# Shaping a minibinder for 5-formyltetrahydrofolate cyclo-ligase

The target is the enzyme 5-formyltetrahydrofolate cyclo-ligase, and the binder is an 85-residue helical protein. All structures and outcomes here are model predictions, and experiments might show something different.

Target sequence: MTDLTKDKTKARKDAFARRKTAHAASGKDAAAHLAAVLARYRGMPLSGYLPIRTEIDPLPAMAEAAAHGPVGIPVIPGPDQPLNFARWTPDMPLVDGPFGAAIPAEPEFFEPELVIVPLVAFDAYGGRLGYGGGFYDRTLELLRQRRPTLAIGFAFDQQEAESLPLEPTDQPLDMLVTQSRVLNFNGTGAPQEP

Starting design: MKSKALERIEKEANDDFDDSEKKAFERLKKAMKKARKKYKGRPDKAWDALGELFNLFVNDDNDDVFIILTSFDDVILEFLKEKDQ

A model of the two together, with the target as the first chain:
């Protein structure tokens, strides 16, 4: 247990440093590839996130998607629970929430069929390393038991790692989108042919 | 103080943290103790205390504090659940 935690902590630290530099250099167009991907899924219930710290900002793509279907943001209901997703629209009033995240004052929950996943690091095989709490893994596991659910990681290119210390319970991504490219995976975490 | 949860993180800090990480952990440890004292060591308030720790450091300039907090959140939650014995 502690050896995997050490490996994950080092991987997070290395990736945070690269992400911080990428974020400082980031322009308005960082979400352009994400917006293009989401345009293929207009009308599908989806969740994004409100970026914290140096996360790549999905809000421009979320705002575009919100014109065509329901968009949500995560709400943490309690320890060890899957996330809930509250309906979000551009310019809606938000209040301070737990764990550094803003939430709607009167949340209207729904289940997304496409989840934009924030992450700290990713690899070429669809592996991802998050912040630790396991919320997205629990959430994707639950949603995927109920219906097909797309998981799209959104990150800077610089958050790519050669390899990641992953657990068997980690839920794979279907796609990874950066400021410059789109990666598709075959459901086993292996890159698909272009 | 004889927290088993805190001892687990302190062992990791002594064995593997660099000087910046050790300084960050000392800041986090002070905040953890303050949060547990504020909620009087009540296990039913530990989740609220953890949320306050996240809110305290989410905008901190030092990435190491947030990395340690997020990497050890389950152990920190155990610490926050511990009663004074």
């Amino acid at each position: 247990m502690t050896d995997l935690t050490k490996d994950k902590t080092k991987a997070r630290k290395d990736a945070f440093a690269r992400r911080k530099t990428a974020h400082a250099a980031s322009g308005k167009d960082a979400a352009a590839h994400l917006a293009a991907v989401l345009a293929r899924y207009r009308g599908m219930p989806l969740s994004g996130y409100l970026p914290i710290r140096t996360e790549i900002d999905p809000l421009p793509a979320m705002a575009e998607a919100a014109a065509h279907g329901p968009v949500g943001i995560p709400v943490i209901p309690g320890p060890d629970q899957p996330l809930n997703f509250a309906r979000w629209t551009p310019d809606m009033p938000l209040v301070d929430g737990p764990f550094g995240a803003a939430i709607p004052a009167e949340p209207e929950f729904f289940e997304p069929e496409l989840v934009i996943v924030p992450l700290v690091a990713f690899d070429a095989y669809g592996g991802r390393l998050g912040y630790g709490g396991g919320f997205y893994d629990r959430t994707l596991e639950l949603l995927r038991q109920r219906r097909p659910t797309l998981a799209i990681g959104f990150a800077f290119d610089q958050q790519e790692a050669e390899s990641l210390p992953l657990e068997p319970t980690d839920q794979p991504l279907d796609m990874l989108v950066t400021q410059s490219r789109v990666l598709n995976f075959n459901g086993t975490g292996a890159p698909q042919e272009p | 103080m004889k927290s088993k949860a805190l001892e687990r993180i302190e062992k990791e800090a002594n064995d593997d943290f660099d000087d910046s990480e050790k300084k960050a952990f000392e800041r986090l440890k002070k905040a953890m103790k303050k949060a547990r004292k504020k909620y009087k060591g009540r296990p039913d308030k530990a989740w609220d205390a953890l949320g306050e720790l996240f809110n305290l450091f989410v905008n901190d300039d030092n990435d190491d504090v947030f990395i340690i907090l997020t990497s050890f959140d389950d152990v920190i939650l155990e610490f926050l659940k511990e009663k004074d014995q």

The starting design sits against the target mainly through helices 3 and 4. On helix 3, W47, L50 and F54 gather around the target's loop residue F99, while N55 hydrogen-bonds to the nearby backbone. On helix 4, F66 lies against target R53 and Y131, I67 against K13 and F16, and T70 against Y131. The binder's acidic D16, D18, E21, D63 and D64 form salt bridges with the target's K6, K13, K20 and R53.

Each round makes changes to the incumbent, the best design so far.

## Round 1: K45L, F54Y, F72Y

Do K45L, F54Y and F72Y do anything to binding at all?

Result: Not really, the predicted effect is neutral. Position 45 on helix 3 has no lasting target contact with either side chain, and Y54 rests on target F99 as the phenylalanine does. Y72 on helix 4 gains contact with target T5 and T9, without an overall benefit. The starting design remains the incumbent.

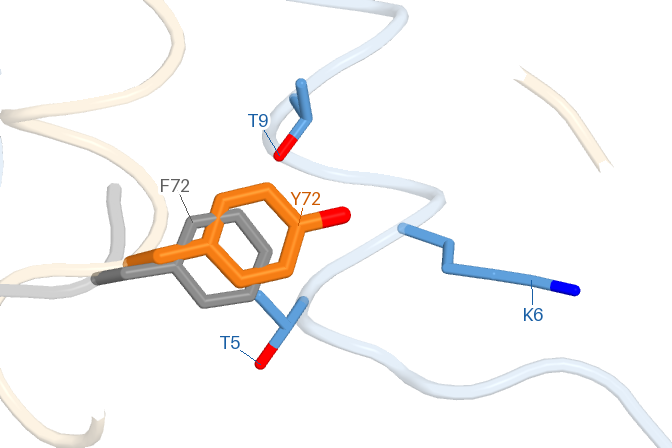
F72Y near target T5, K6 and T9, with the old side chain gray, the new one orange and target residues blue. In every panel, a dashed line is a polar contact in that particular model; only those that persist from model to model count as bonds in the text.

## Round 2: F54Y, F66Y, T70I

Should F54Y, F66Y and T70I be avoided?

Result: No, they boost predicted binding. Y54 stays on target F99, while Y66 keeps R53 and Y131 and adds F16. I70 gives up threonine's hydrogen bond to the target's Y131 backbone but packs against R12, F16 and Y131. Binder D61 also gains a backbone hydrogen bond to target K20.

Fuller nonpolar packing around the target's aromatic rings plausibly outweighs the lost bond, though no change is tested alone. All three pass into the new incumbent.

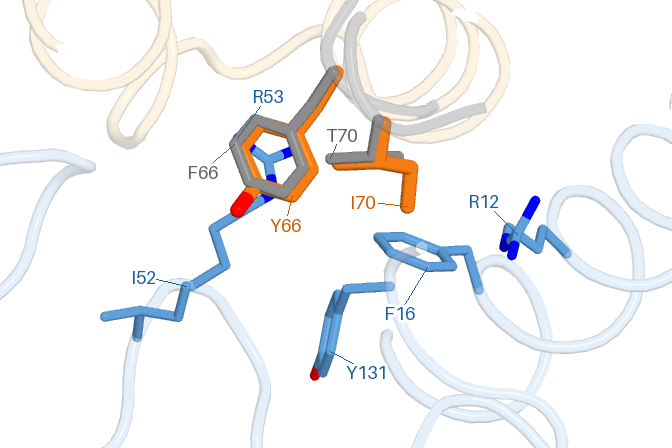
F66Y and T70I with target R12, F16, I52, R53 and Y131.

## Round 3: E12R, Y54M, D64E

Would you expect E12R, Y54M and D64E to loosen the binder's hold?

Result: Yes, the modelled hold loosens. On helix 1, R12 moves to target M1, leaving the K6 that glutamate touches, perhaps because like charges repel. M54 still meets target F99, but the longer E64 on helix 4 loses the salt bridge to K13. Binder D63, Y66 and S71 also lose contacts with target F16, Y131 and T9, respectively. The changes are dropped.

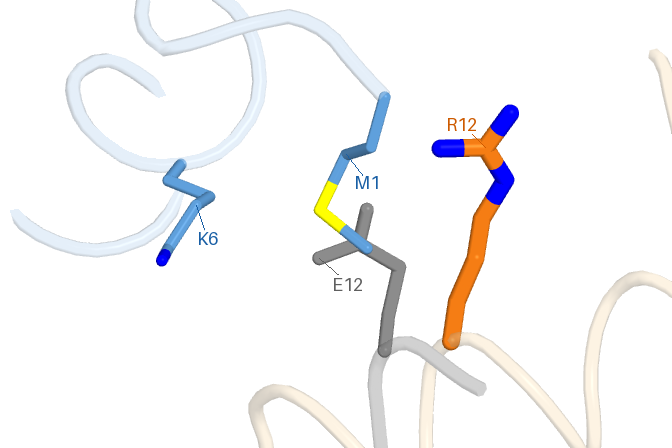
E12R beside target M1 and K6.

## Round 4: F57S, D63K, L77G

With F57S, D63K and L77G, would the complex be more or less stable?

Result: Far less stable, by prediction. No reliable pose emerges, so only the old contacts offer clues. Binder F57 makes a backbone hydrogen bond to target R53, and D63 pairs with that arginine and leans on F16. Lysine at 63 would probably replace attraction with repulsion. L77 has no lasting target contact, but glycine could weaken helix 4. The incumbent stays.

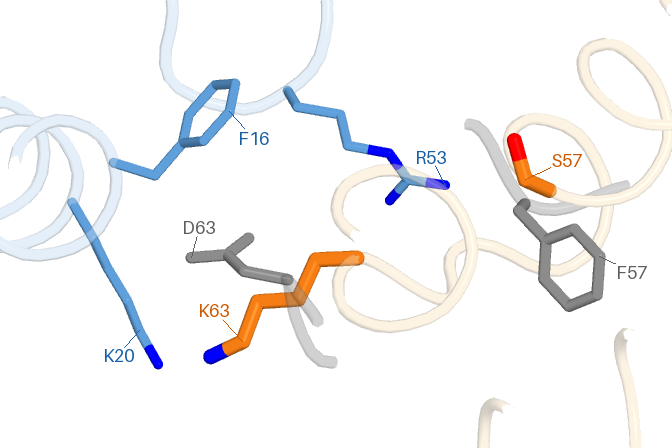
D63K and F57S with target F16, K20 and R53.

## Round 5: D18E, N59Q, Y66D

Do D18E, N59Q and Y66D make any difference to binding?

Result: Yes, predicted binding weakens sharply, and the binder cannot be placed with confidence. In the incumbent's loops, D18 pairs with target K13 and N59 only grazes R53. Both of those changes lengthen a side chain while keeping its chemistry. Y66D is more drastic, putting a short acid where a ring packs on target F16, R53 and Y131, so it is the likeliest cause. None is kept.

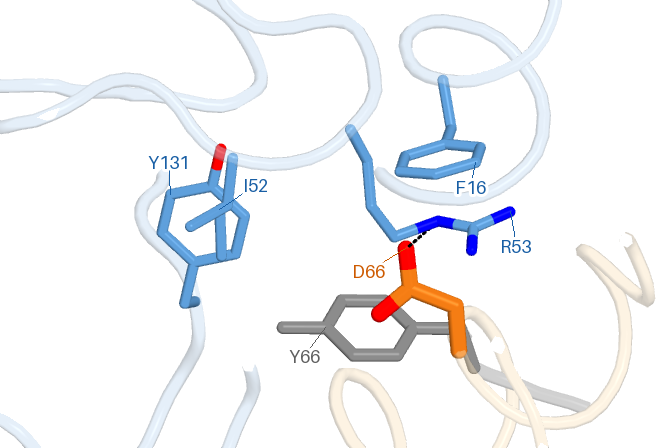
Y66D with target F16, I52, R53 and Y131.

## Round 6: L50H, I67Y, D73G

Are L50H, I67Y and D73G best avoided?

Result: As a set, yes, since computed binding drops. H50 still touches target F99, though it is more polar than leucine. Y67 keeps target K13 and F16 but trades R12 for T9, and G73 loses a faint contact with G132 and G133. Farther away, binder D16, V58 and D61 lose contacts with target K6, I52 and K20, suggesting that the bulky ring at 67 shifts the fit. The incumbent is unchanged.

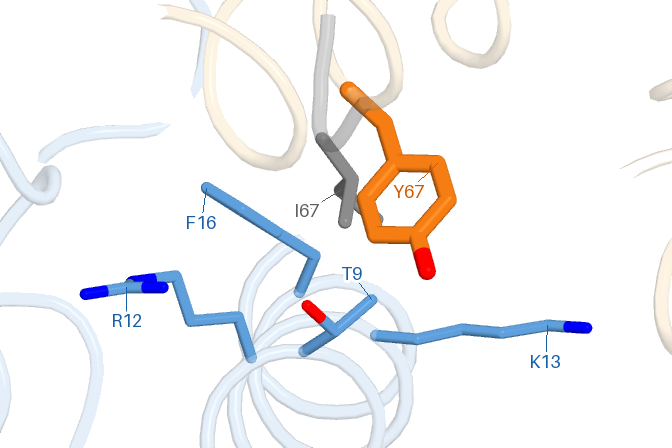
I67Y among target T9, R12, K13 and F16.

## Round 7: R8S, D61Y, D64E

Would you expect R8S, D61Y and D64E to slacken the binder's grip?

Result: Yes, the predicted grip is weaker. Position 8 on helix 1 only brushes target M1 either way. In the loop, Y61 loses the backbone hydrogen bond to target K20, and neighboring D63 comes off F16. E64 keeps its salt bridge to target K13 this time, so that bridge cannot explain the decline. The changes are set aside.

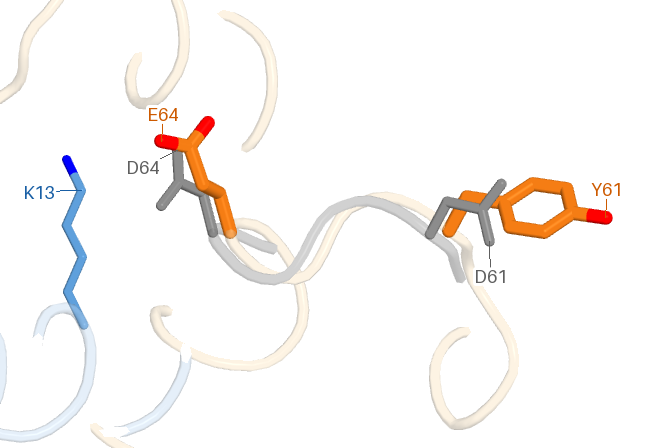
D61Y and D64E with target K13.

## Round 8: E12I, I67V, F72Y

If E12I, I67V and F72Y went in, would the complex be more or less stable?

Result: More stable, according to the model. I12 leaves target K6, the smaller V67 keeps K13 and F16 but releases R12, and Y72 keeps T5 but releases M1. These shrinking contacts do not explain the gain, though removing an acid does no evident harm here. All three are carried into the new incumbent.

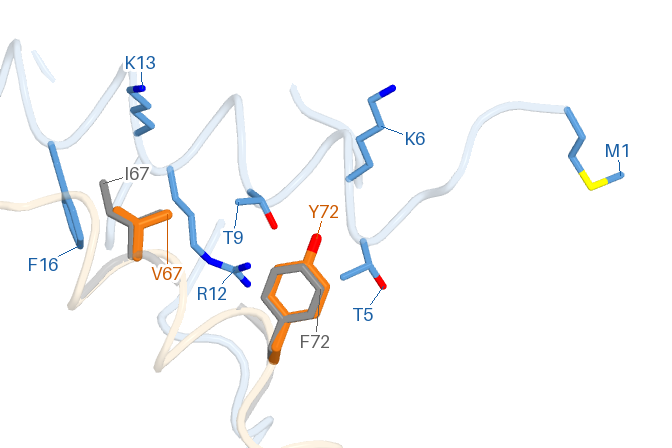
I67V and F72Y with target M1, T5, K6, T9, R12, K13 and F16.

## Round 9: L56I, N62D, V67I

Do L56I, N62D and V67I affect binding at all?

Result: Not really, predicted binding is about the same. Position 56 on helix 3 stays off the target, and loop position 62 only grazes R53, before and after. I67 meets target K13 and F16 just as valine does, suggesting that either branched side chain suits the spot. Hydrogen bonds from binder N55 to target G97 and from D61 to K20 disappear at no clear cost. The incumbent stays.

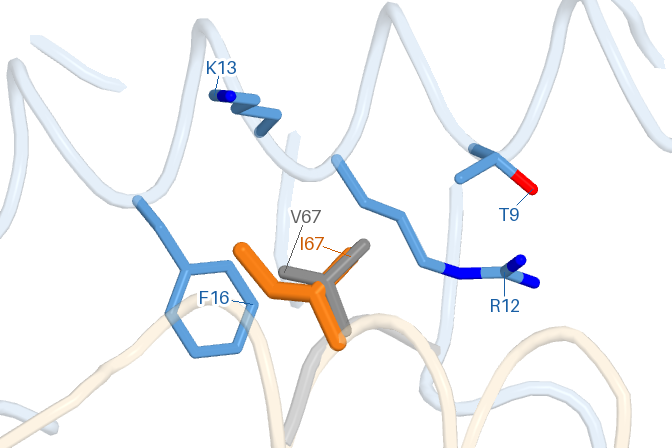
V67I with target T9, R12, K13 and F16.

## Round 10: D61P, N62D, Y66F

Should a designer steer clear of D61P, N62D and Y66F?

Result: Not necessarily; the prediction is neutral. P61 loses the backbone hydrogen bond to target K20, D62 remains marginal to R53, and binder W47 slips off target I76. F66 retains target F16, R53 and Y131, so the tyrosine hydroxyl appears dispensable. The changes are not adopted in this round.

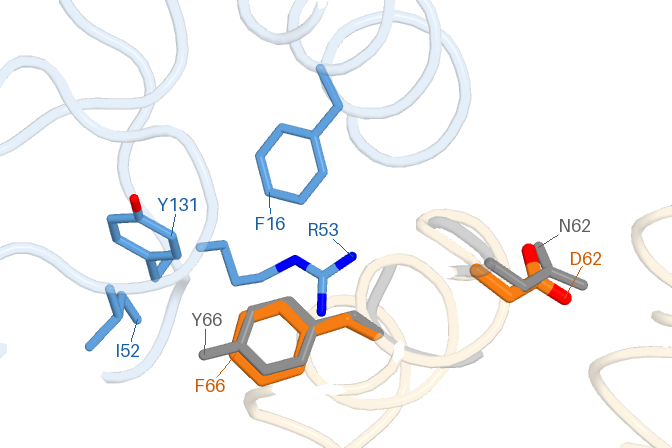
Y66F and N62D with target F16, I52, R53 and Y131.

## Round 11: L50M, N62H, Y66N

Would you expect L50M, N62H and Y66N to loosen the hold on the target?

Result: Yes, it is predicted to loosen. M50 stays on target F99, while H62 loses its slight touch on R53. The small, polar N66 keeps only R53, leaving the target's F16 and Y131 rings. Binder F57 also loses its backbone bond to R53, and V58 comes off I52. Thinner packing across this region may be responsible. The incumbent is retained.

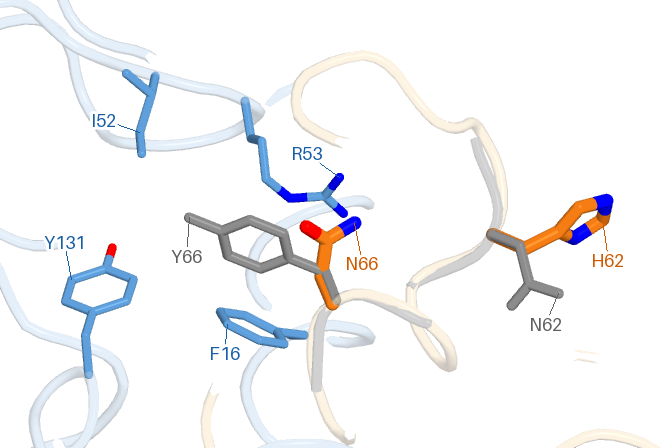
Y66N and N62H with target F16, I52, R53 and Y131.

## Round 12: D16E, N62D, Y66Q

With D16E, N62D and Y66Q, would the complex gain or lose stability?

Result: It is modelled as about equally stable. E16 on helix 1 still touches target K6 but loses the salt bridge, and D62 again skims R53. Like asparagine, Q66 keeps only target R53, and binder F57 loses its backbone bond. A ring at 66 therefore seems not to be essential. Glutamine's extra length may help, but the contacts do not explain the difference from round 11. Nothing is carried forward.

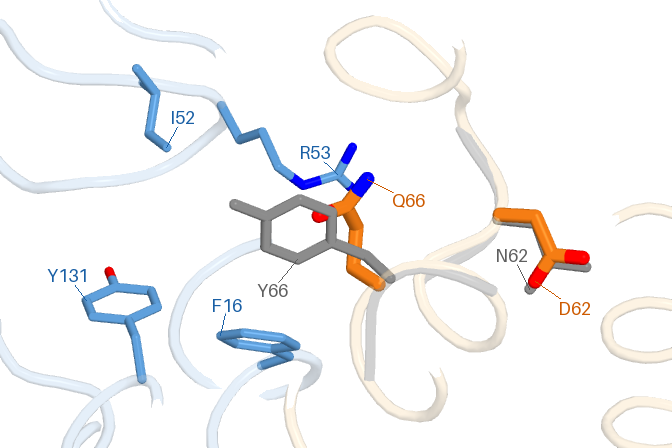
Y66Q and N62D with target F16, I52, R53 and Y131.

## Round 13: F57Y, Y66V, Y72L

Do F57Y, Y66V and Y72L do anything to binding?

Result: Yes, they weaken it in the model. Y57 loses the backbone hydrogen bond to target R53, V66 keeps F16 and R53 but not Y131, and L72 hardly reaches T5. Binder N55 also loses its bond to target G97. Round 12 tolerates similar losses at 57 and 66, so the missing ring at 72 may contribute. The incumbent stands.

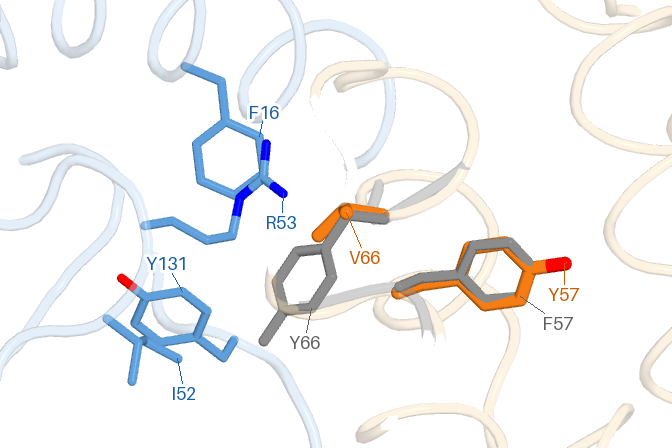
Y66V and F57Y with target F16, I52, R53 and Y131.

## Round 14: G51K, D61Y, S71E

Should G51K, D61Y and S71E be avoided?

Result: Together, yes: predicted binding falls steeply, with no dependable pose. In the incumbent, G51 on helix 3 sits at the edge of target F99, D61 bonds to K20, and S71 on helix 4 hydrogen-bonds to T9 and R12. Long, charged side chains may not fit at 51 and 71. D61Y still allows a pose in round 7, which points toward the other changes. All are discarded.

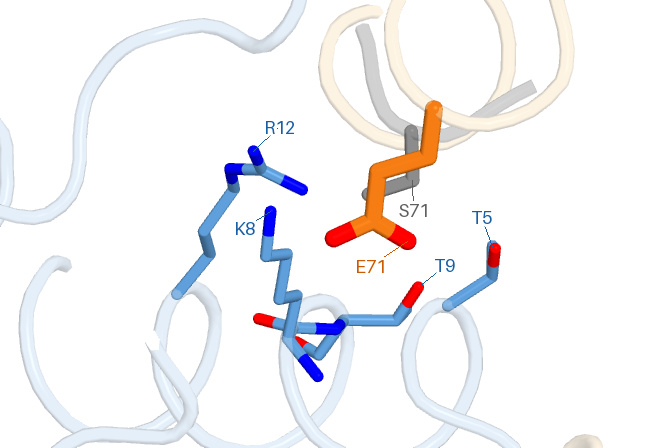
S71E laid onto the incumbent's pose, with target T5, K8, T9 and R12.

## Round 15: D61P, N62D, D73S

Would you expect D61P, N62D and D73S to loosen the binder's hold?

Result: No, the predicted hold tightens. P61 gives up the backbone bond to target K20, D62 only skims R53, and binder W47 leaves target I76. Position 73 on helix 4 has no lasting target contact before or after.

The same loop changes are neutral alongside Y66F in round 10, so D73S, keeping Y66, or both may matter. The contacts do not show why. All three changes are kept.

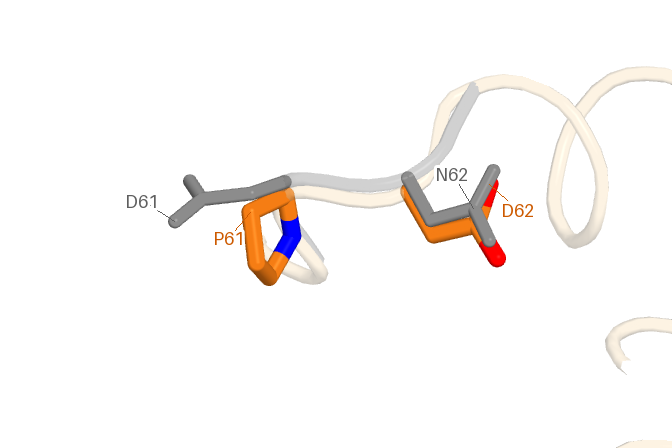
D61P and N62D, with no target residue close enough to be drawn.

## The final design

The round 15 design is the best overall, with a confidently modelled interface and far better predicted binding than the start. It carries E12I, F54Y, D61P, N62D, F66Y, I67V, T70I, F72Y and D73S.

Final sequence: MKSKALERIEKIANDDFDDSEKKAFERLKKAMKKARKKYKGRPDKAWDALGELYNLFVNDPDDDVYVILISYSDVILEFLKEKDQ

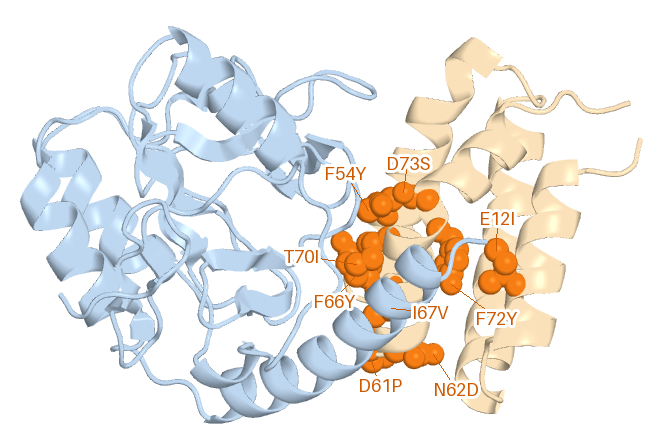
The final complex, with the target pale blue, the binder pale orange and side chains that differ from the start as orange spheres.

## What does this target want from a binder?

The predictions favor large nonpolar or aromatic side chains around target F99, supplied by binder W47, L50 and Y54. Nearby, N55 bonds to the target's backbone, V58 packs on I52 and G100, and backbone hydrogen bonds from positions 57, 58 and 60 hold target R53.

Against target R12, F16 and Y131, they favor tyrosine or phenylalanine at binder position 66, though glutamine is tolerated, with valine or isoleucine at 67 and isoleucine at 70. A small hydrogen-bonding serine at 71 and a ring at 72 suit the helix bearing target T5 and T9. Acids at binder positions 16, 18, 21, 63 and 64 complement the target's K6, K13, K20 and R53.

The predictions argue most strongly against sets containing a positive charge at 63, an acid at 66, or long charged residues at 51 and 71. Sets with asparagine or valine at 66, tyrosine at 61 or 67, or glutamate at 64 also fare worse. Because every round combines changes, these single-position preferences remain inferences.